# Nanobody substitutions against Si:ch73-211l13.2

Target, Si:ch73-211l13.2 from Nothobranchius: MEGTSASTTLDRKNISNTAPRKAGKARCKWTDDEVKAVERHLLHFITSCKVPDKKECDSCIQAELAALKGRDWVAVKYYIHNRILTLKRKMNK

Starting nanobody, numbered sequentially along its chain: QVQLVETGGGLVQAGGSLRLSCVASGGSSIPVMEGWFRQAPGKERDFVAGILVANGNTYYQDSVKGRFTISRDNAKNTVYLQMNSLKPEDTAVYYCKAVASDLSRPGALYPVWGRGTLVTVSS

Predicted starting complex, target first:
């Protein structure tokens, strides 16, 4: 479990937590298509700094099955949570 | 690119008040979070107050709670910092900051700084 769904913000513009712990698909970064799909439904959680619950994440996945077929609700929740953390860090720098 | 311009700095006596304004303009980027920082001579730039654009939630450094109020006028794209009960240790250059969403790059967030406005509180 550790290091896989890591809360690290691997999509950061110029800071990638690269040499990440592991290789392979277990640590796949989010593609632009996946990001677009999540943002169509859940952007307001990021901008309001609120973490979506399971039902909200599931609704997003159901609406975007093609783009999000490799993600479960936990991955979506952590993606949003990491985006909130990134927003806060960019504000504090 | 969003551009930020601060106004409202100046000289004020201890116990007095000032209101700082920061107008955001330009670009296709949308501010998500806005705030104020300050830098006293010889010190690092410190967070003062922040506001989420979407819901108006506010955040304050402990030393200014109860004295400073951040607010936003969405129609004017302007964020304010009302500073009351000012003390000499509030003397600093105050900077407006925004974190904006880049509509042309999915997931991108980037900071923008204003030029700063000087606040001097005399004893």
């Amino acid at each position: 479990m550790e290091g896989t769904s890591a809360s690290t913000t691997l999509d950061r513009k110029n800071i990638s937590n690269t040499a990440p712990r592991k290789a392979g698909k277990a640590r796949c970064k989010w593609t632009d298509d996946e990001v677009k799909a999540v943002e169509r439904h859940l952007l307001h959680f990021i901008t309001s700094c609120k973490v979506p619950d399971k039902k909200e994440c599931d609704s997003c996945i159901q609406a975007e099955l093609a783009a999000l077929k490799g993600r479960d609700w936990v991955a979506v929740k952590y993606y949003i949570h990491n985006r909130i953390l990134t927003l806060k860090r960019k504000m504090n720098k | 690119q969003v551009q930020l311009v601060e106004t409202g700095g100046g000289l004020v006596q201890a116990g007095g008040s000032l209101r700082l304004s920061c107008v955001a303009s330009g670009g296709s980027s949308i501010p998500v979070m806005e705030g104020w920082f300050r830098q006293a001579p010889g010190k690092e730039r410190d967070f003062v107050a922040g506001i989420l654009v979407a819901n108006g939630n506010t955040y304050y450094q402990d030393s200014v709670k109860g004295r400073f109020t951040i607010s936003r006028d969405n129609a004017k794209n302007t964020v304010y910092l009302q500073m009351n009960s000012l003390k000499p240790e509030d003397t600093a250059v105050y900077y407006c900051k925004a974190v904006a969403s880049d509509l042309s790059r999915p997931g991108a967030l980037y900071p923008v700084w204003g030029r700063g406005t000087l606040v001097t509180v005399s004893s």

All structures and outcomes here were computed, and none was checked by experiment.

## Proline 106 to isoleucine, proline 111 to tyrosine

Changing proline 106 to isoleucine and proline 111 to tyrosine, both in CDR3, left the nanobody a weaker predicted binder. Pro106 had rested against the target's Val35 and Lys36, while Pro111 only grazed its Lys90. The variant could not be placed reliably, perhaps because losing two rigid prolines loosened the loop. The starting design remained the incumbent.

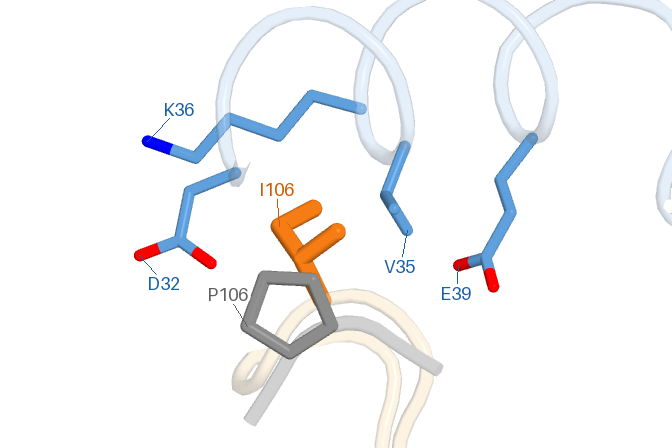
Proline 106 to isoleucine, with the old side chain gray, the new one orange and target Asp32, Val35, Lys36 and Glu39 blue. The close-ups each come from a single predicted structure, whose polar contacts are dashed; the text goes by what most predictions agree on, which may be fewer bonds.

## Leucine 52 to phenylalanine

If leucine 52 were changed to phenylalanine, the model indicated, binding would probably be compromised. This CDR2 leucine had lain against the target's Ser48 and Cys49. No dependable complex emerged with the aromatic ring, which may have been too bulky there, and the substitution was dropped.

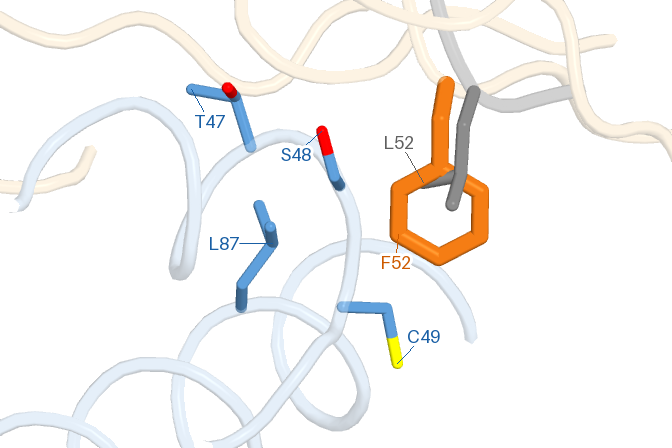
Leucine 52 to phenylalanine, beside target Thr47, Ser48, Cys49 and Leu87.

## Lysine 97 to glutamine

With lysine 97 changed to glutamine in CDR3, the modelled complex stayed about as strong as before. Lys97 had hydrogen-bonded to the backbone of the target's Lys90, Met91 and Lys93 and leaned on Met91. The nanobody now docked differently, with Gln97 just brushing target Thr47 and Leu87, so the tie did not show that those bonds were dispensable in the original pose. Lysine stayed.

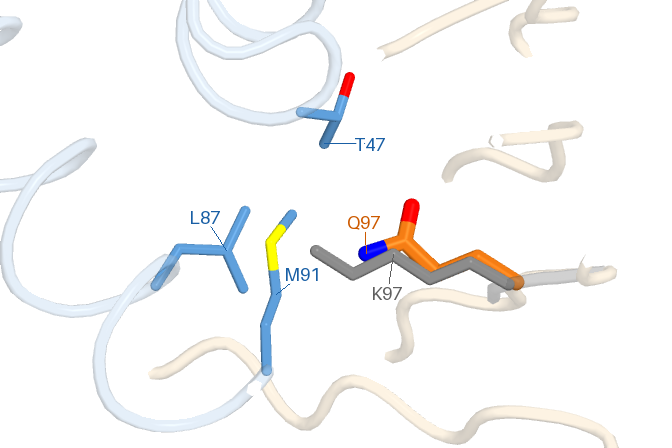
Lysine 97 to glutamine, with the old binder laid onto the new pose near target Thr47, Leu87 and Met91.

## Valine 99 to alanine

For valine 99 to alanine in CDR3, the computed call was weakened binding relative to the incumbent. Val99 had sat against the target's Leu87, Lys90 and Met91, and the variant had no trustworthy binding mode. A lone methyl group probably covered too little of that largely nonpolar patch, and valine was retained.

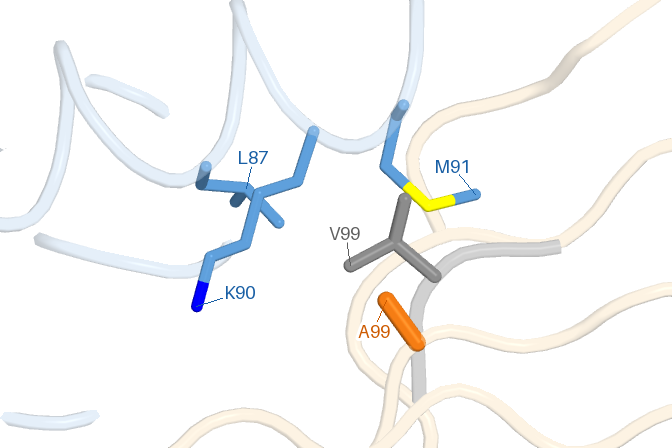
Valine 99 to alanine, with target Leu87, Lys90 and Met91.

## Methionine 33 to tyrosine

The methionine 33 to tyrosine variant was predicted to bind more tightly than the incumbent. In CDR1, Met33 had touched the target's Leu87 and Met91. Tyr33 gave up Leu87 but both lay against Met91 and hydrogen-bonded to its backbone, a pairing that plausibly suited a ring with a hydroxyl.

The surroundings shifted too. The binder's Leu52 and Tyr59 took over nonpolar contact with Met91 from its Phe37, Lys97 and Val99, and its Trp113 reached target Lys93. This variant became the incumbent.

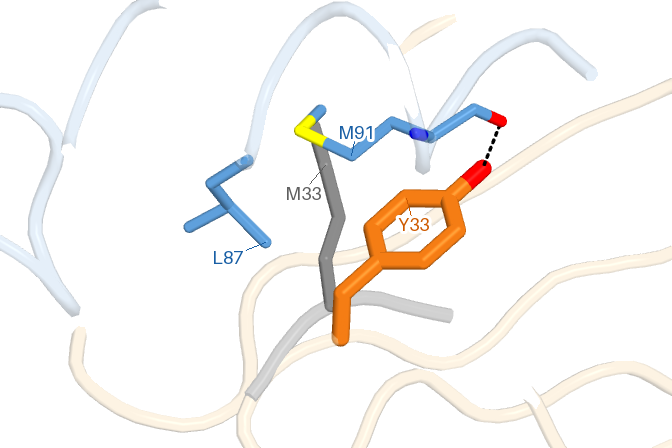
Methionine 33 to tyrosine, next to target Leu87 and Met91.

## Valine 32 to leucine

Changing valine 32 to leucine left a much weaker binder in the prediction. Val32, in CDR1, had nestled against the target's Thr47, whereas the leucine variant found no reliable placement. The longer side chain may have been hard to accommodate beside the binder's Tyr33, and it was rejected.

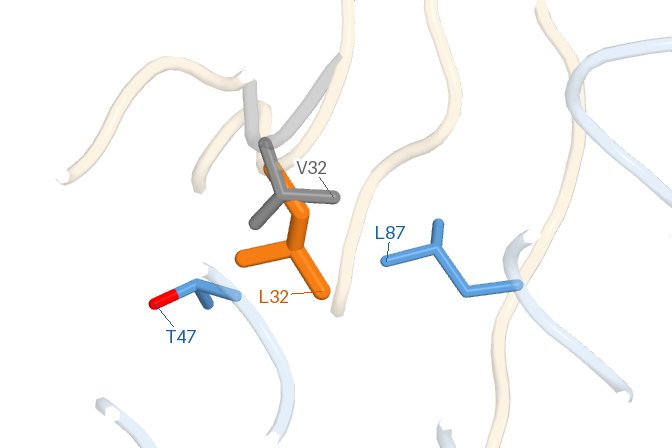
Valine 32 to leucine, near target Thr47 and Leu87.

## Alanine 108 to glutamine

Were alanine 108 changed to glutamine, predicted binding would be essentially untouched. Both residues at this CDR3 position only skimmed the target's Arg83, so the added amide apparently found no useful partner. The incumbent stood.

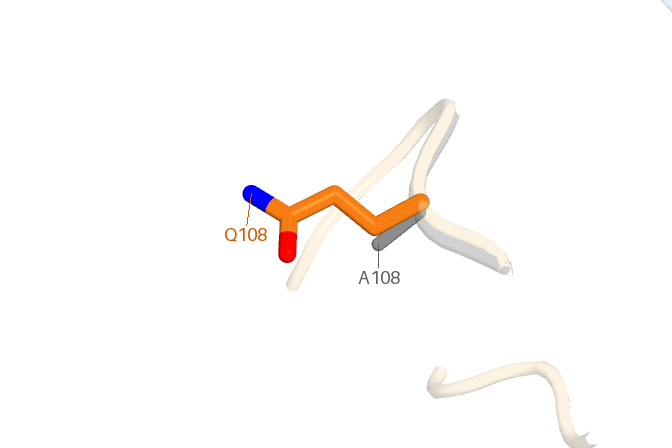
Alanine 108 to glutamine, with no target residue close enough to draw.

## Threonine 58 to lysine

After threonine 58 was changed to lysine, the computed complex held about as well as before. Neither residue at this CDR2 position made lasting contact with the target, which likely explained why the added charge mattered little. It was not carried forward.

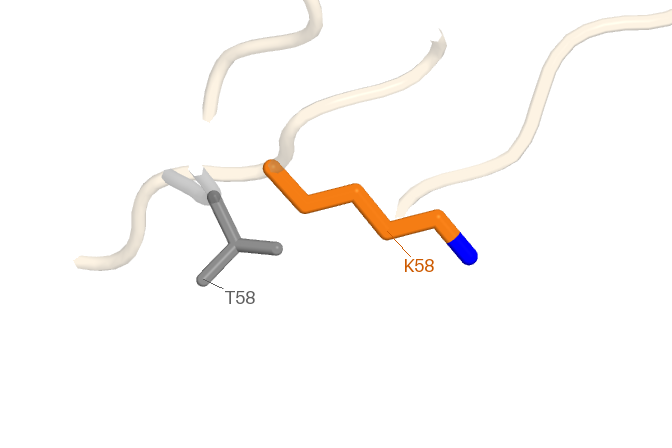
Threonine 58 to lysine, with no target residue near enough to be shown.

## Leucine 52 to aspartate, valine 99 to isoleucine

For leucine 52 to aspartate together with valine 99 to isoleucine, the predicted call was greatly weakened binding. Leu52 had contacted the target's Cys49 and Met91, and Val99 its Leu87 and Lys90. No credible complex formed in the model. Burying a carboxylate against sulfur-containing, nonpolar side chains could have been costly, though crowding by isoleucine was also possible. Both were discarded.

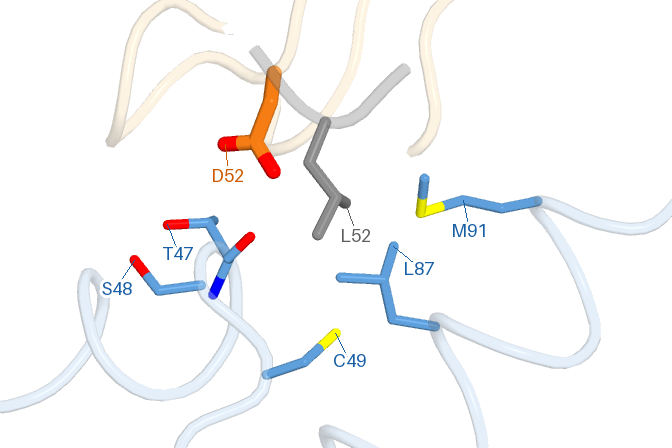
Leucine 52 to aspartate, among target Thr47, Ser48, Cys49, Leu87 and Met91.

## Leucine 109 to phenylalanine, proline 111 to threonine

The variant carrying leucine 109 to phenylalanine and proline 111 to threonine, both in CDR3, was modelled as binding more tightly than the incumbent. Leu109 had covered the target's Leu87 and Lys90, and Phe109 extended that footprint to Ile46 and Arg83. Thr111 lightly touched target Lys90, where proline had by then made no lasting contact.

A broad ring seemed well suited to these aliphatic residues and the hydrocarbon stems of arginine and lysine, although the two substitutions were not separated. Both entered the incumbent.

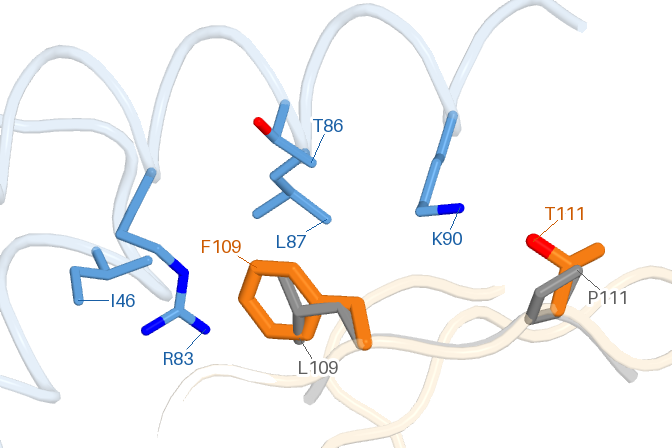
Leucine 109 to phenylalanine and proline 111 to threonine, with target Ile46, Arg83, Thr86, Leu87 and Lys90.

## Leucine 52 to tyrosine, alanine 54 to asparagine

Changing leucine 52 to tyrosine and alanine 54 to asparagine left the nanobody a far weaker predicted binder. Leu52 had met the target's Cys49, and Ala54 its Thr47. The variant could not be docked with confidence, suggesting that this stretch of CDR2 had little room for larger, more polar groups. Neither was kept.

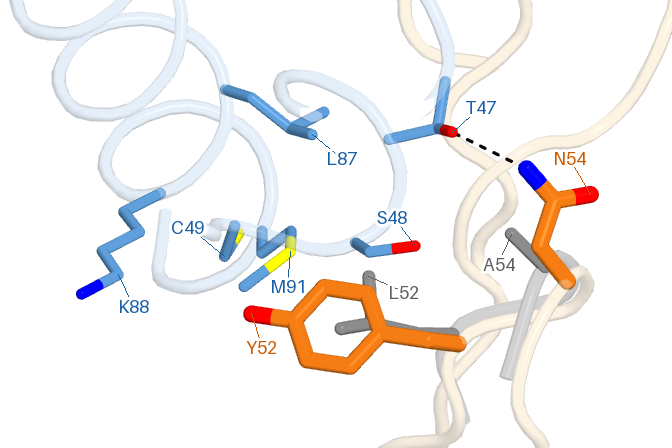
Leucine 52 to tyrosine and alanine 54 to asparagine, facing target Thr47, Ser48, Cys49 and Met91.

## Asparagine 55 to phenylalanine, glycine 107 to glutamate

If asparagine 55 became phenylalanine and glycine 107 became glutamate, binding was expected to be severely compromised. Asn55 in CDR2 had grazed the target's Ser48, while Gly107 in CDR3 lay close to its Val35, Glu39, Tyr79 and Arg83. The variant's position on the target was unresolved. Glutamate may have brought unwelcome bulk and charge beside Glu39, but the phenylalanine could also have contributed. The incumbent was unchanged.

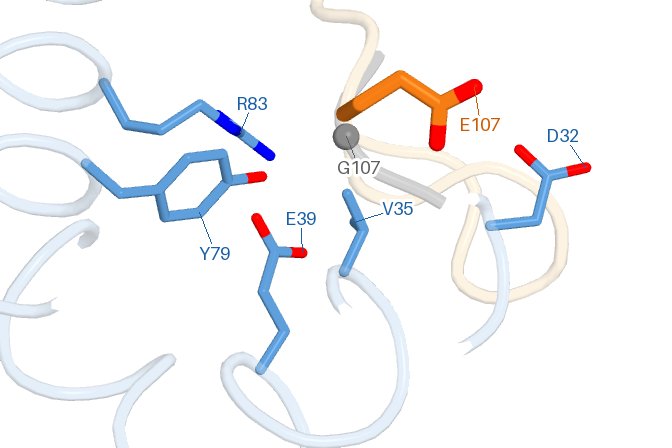
Glycine 107 to glutamate, near target Val35, Glu39, Tyr79 and Arg83.

## Leucine 52 to methionine, alanine 54 to proline

Owing to leucine 52 to methionine and alanine 54 to proline, the modelled complex weakened sharply. Met52 kept the contact with target Cys49 and added Leu87 and Met91, and Pro54 met Thr47 as alanine had. Elsewhere, the binder's Trp113 lost target Lys93. These contacts did not explain so large a drop, though proline may have strained CDR2. The pair was set aside.

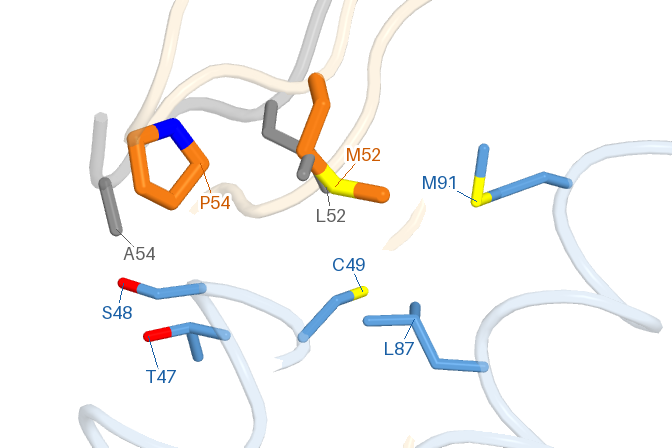
Leucine 52 to methionine and alanine 54 to proline, with target Thr47, Cys49, Leu87 and Met91.

## Valine 32 to alanine, tyrosine 33 to methionine

For valine 32 to alanine with tyrosine 33 to methionine, the computed call was weaker binding than the incumbent's. Ala32 still reached the target's Thr47 and Leu87. Met33 touched Leu87 and Met91 but lacked tyrosine's hydrogen bond. The binder's Lys97 and Val99 returned to Met91, Lys97 with a bond to its backbone, while Tyr59 and Trp113 lost their target contacts. This largely undid the rearrangement seen with Tyr33, a plausible cause, although alanine's share was unknown. Neither was adopted.

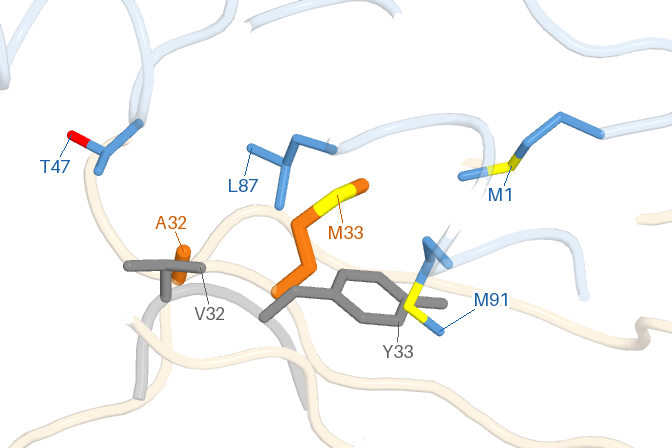
Tyrosine 33 to methionine and valine 32 to alanine, beside target Thr47, Leu87 and Met91.

## Tyrosine 33 to phenylalanine, phenylalanine 109 to arginine

The variant with tyrosine 33 to phenylalanine and phenylalanine 109 to arginine was predicted to bind far less tightly than the incumbent. It yielded no dependable pose. Phe33 lacked the hydroxyl for bonding to the target's Met91 backbone, and Arg109 put a positive charge where a ring had lain against target Ile46, Arg83, Leu87 and Lys90. Either could have done the damage, and both were dropped.

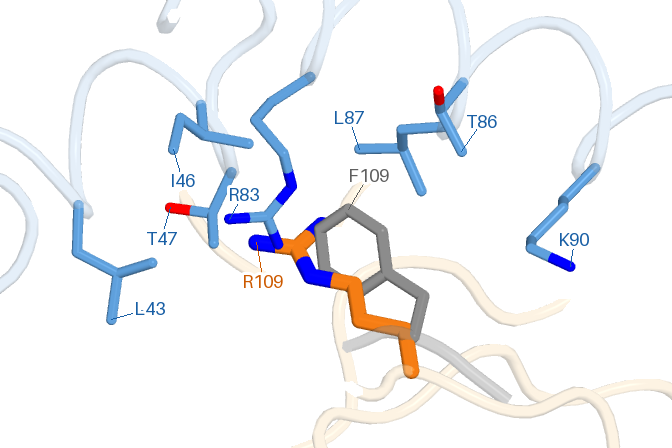
Phenylalanine 109 to arginine, with the variant laid onto the earlier pose near target Ile46, Arg83, Leu87 and Lys90.

## Valine 32 to leucine, tyrosine 33 to methionine

Changing valine 32 to leucine and tyrosine 33 to methionine left a weaker binder in the model. Leu32 kept the target's Leu87 but lost Thr47, and Met33 again traded the Met91 hydrogen bond for contact with Leu87. The binder's Phe37, Lys97 and Val99 engaged Met91, while Tyr59 left it, Phe109 lost target Ile46 and Trp113 lost target Lys93. A pose survived this time, hinting that leucine fitted more easily beside methionine than beside tyrosine. The incumbent stood.

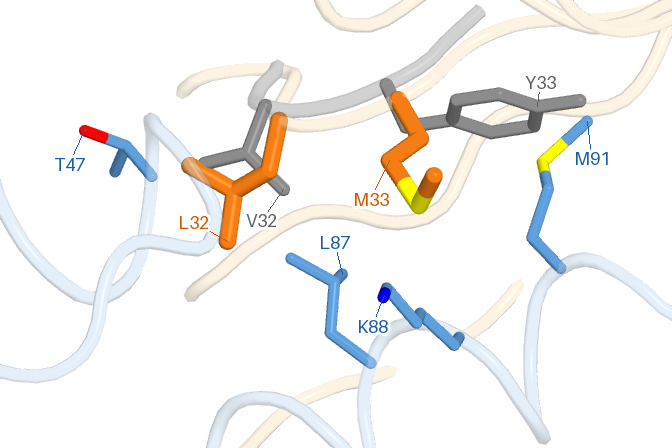
Tyrosine 33 to methionine and valine 32 to leucine, with target Thr47, Leu87, Lys88 and Met91.

## Serine 101 to leucine, alanine 108 to glutamine

If serine 101 became leucine and alanine 108 became glutamine, binding would probably be improved, according to the model. Ser101 in CDR3 had made no lasting contact, whereas Leu101 reached the target's Leu43, and the binder's Phe109 gained target Thr86. Gln108 still only skimmed target Arg83. Since glutamine alone had been neutral in an earlier design, the new leucine-to-leucine contact was the likelier source of the gain. Both joined the incumbent.

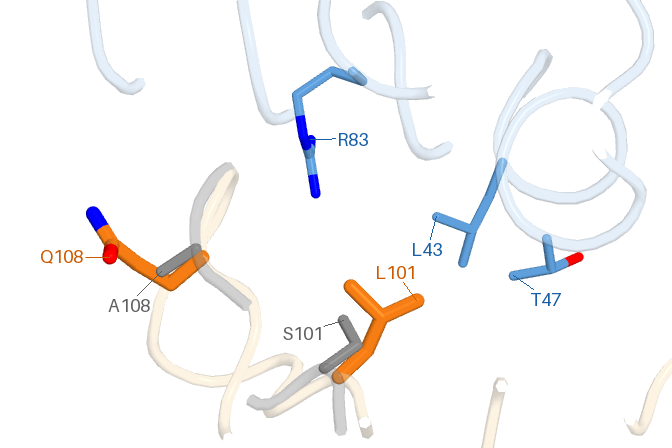
Serine 101 to leucine and alanine 108 to glutamine, near target Leu43, Thr47 and Arg83.

## Phenylalanine 109 to proline

Owing to phenylalanine 109 to proline, the predicted complex weakened greatly. Of the ring's target partners, proline kept Leu87 and Lys90 but lost Ile46, Arg83 and Thr86. The binder's Leu101, Val99 and Tyr59 also slipped off target Leu43, Leu87 and Met91, respectively, and new contacts from its Ala54, Lys97 and Val99 did not compensate. The large ring appeared to steady much of the interface, though proline may also have bent the loop. Phenylalanine stayed.

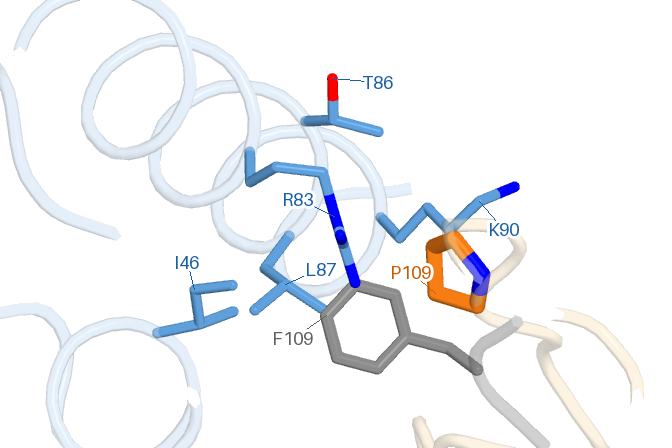
Phenylalanine 109 to proline, against target Ile46, Arg83, Thr86, Leu87 and Lys90.

## Leucine 101 to phenylalanine, proline 106 to aspartate

For leucine 101 to phenylalanine with proline 106 to aspartate, the computed call was much weaker binding. Phe101 kept the target's Leu43 and added Glu39. Asp106 gave up proline's contacts with target Val35 and Lys36 and sat near the like-charged target Asp32. The binder's Gly107 switched its backbone hydrogen bond from target Glu39 to Arg83, and Phe109 lost target Thr86. Repulsion was a plausible cause, though not isolated, and the variant was rejected.

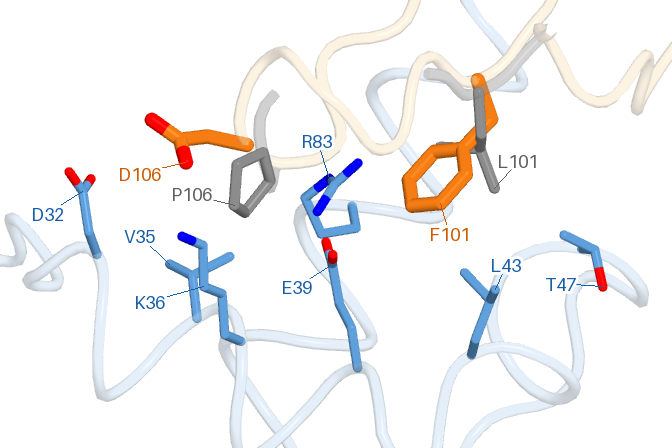
Leucine 101 to phenylalanine and proline 106 to aspartate, with target Asp32, Val35, Lys36, Glu39 and Leu43.

## The resulting design and the target's preferences

The best design overall: QVQLVETGGGLVQAGGSLRLSCVASGGSSIPVYEGWFRQAPGKERDFVAGILVANGNTYYQDSVKGRFTISRDNAKNTVYLQMNSLKPEDTAVYYCKAVALDLSRPGQFYTVWGRGTLVTVSS

It carried Tyr33, Leu101, Gln108, Phe109 and Thr111, had a confidently modelled interface, and was predicted to bind far better than the starting nanobody.

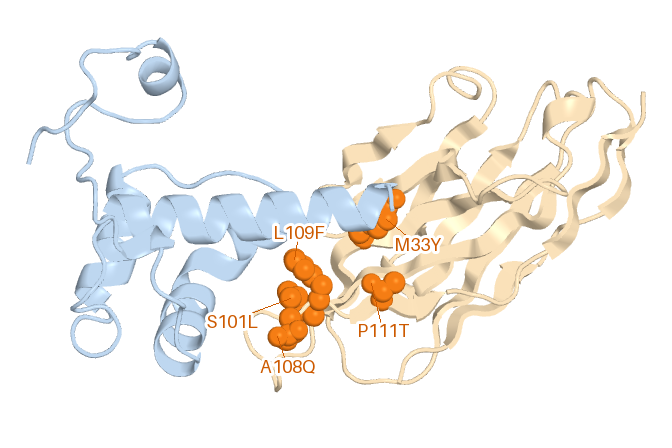
The whole final complex, with the target pale blue, the binder pale orange and side chains that differ from the start as orange spheres.

The predictions favored nonpolar coverage of the target's helical surface. That meant a broad ring at binder position 109 across target Ile46, Arg83, Thr86, Leu87 and Lys90, a leucine at 101 against target Leu43, and a valine at 99 against target Leu87 and Lys90. At position 33 they favored tyrosine, which both covered target Met91 and bonded to its backbone.

Around this core, the favored design kept compact, nonpolar Val32, Leu52 and Ala54 near target Thr47 and Cys49, and Pro106 against target Val35 and Lys36. The binder's Asn55, Lys97 and Gly107 supplied hydrogen bonds to target Ser48, Lys90 and Glu39, with further contacts from Phe37, Tyr59 and Trp113. Binder positions 58 and 108 tolerated the polar substitutions tried.

The predictions argued against enlarging binder position 32, shrinking 99 or 109, and replacing Leu52, where every variant fared worse. On the less certain evidence of paired substitutions, they also disfavored acidic residues at 106 or 107, near target Asp32 and Glu39, and a positive charge at 109, between target Arg83 and Lys90.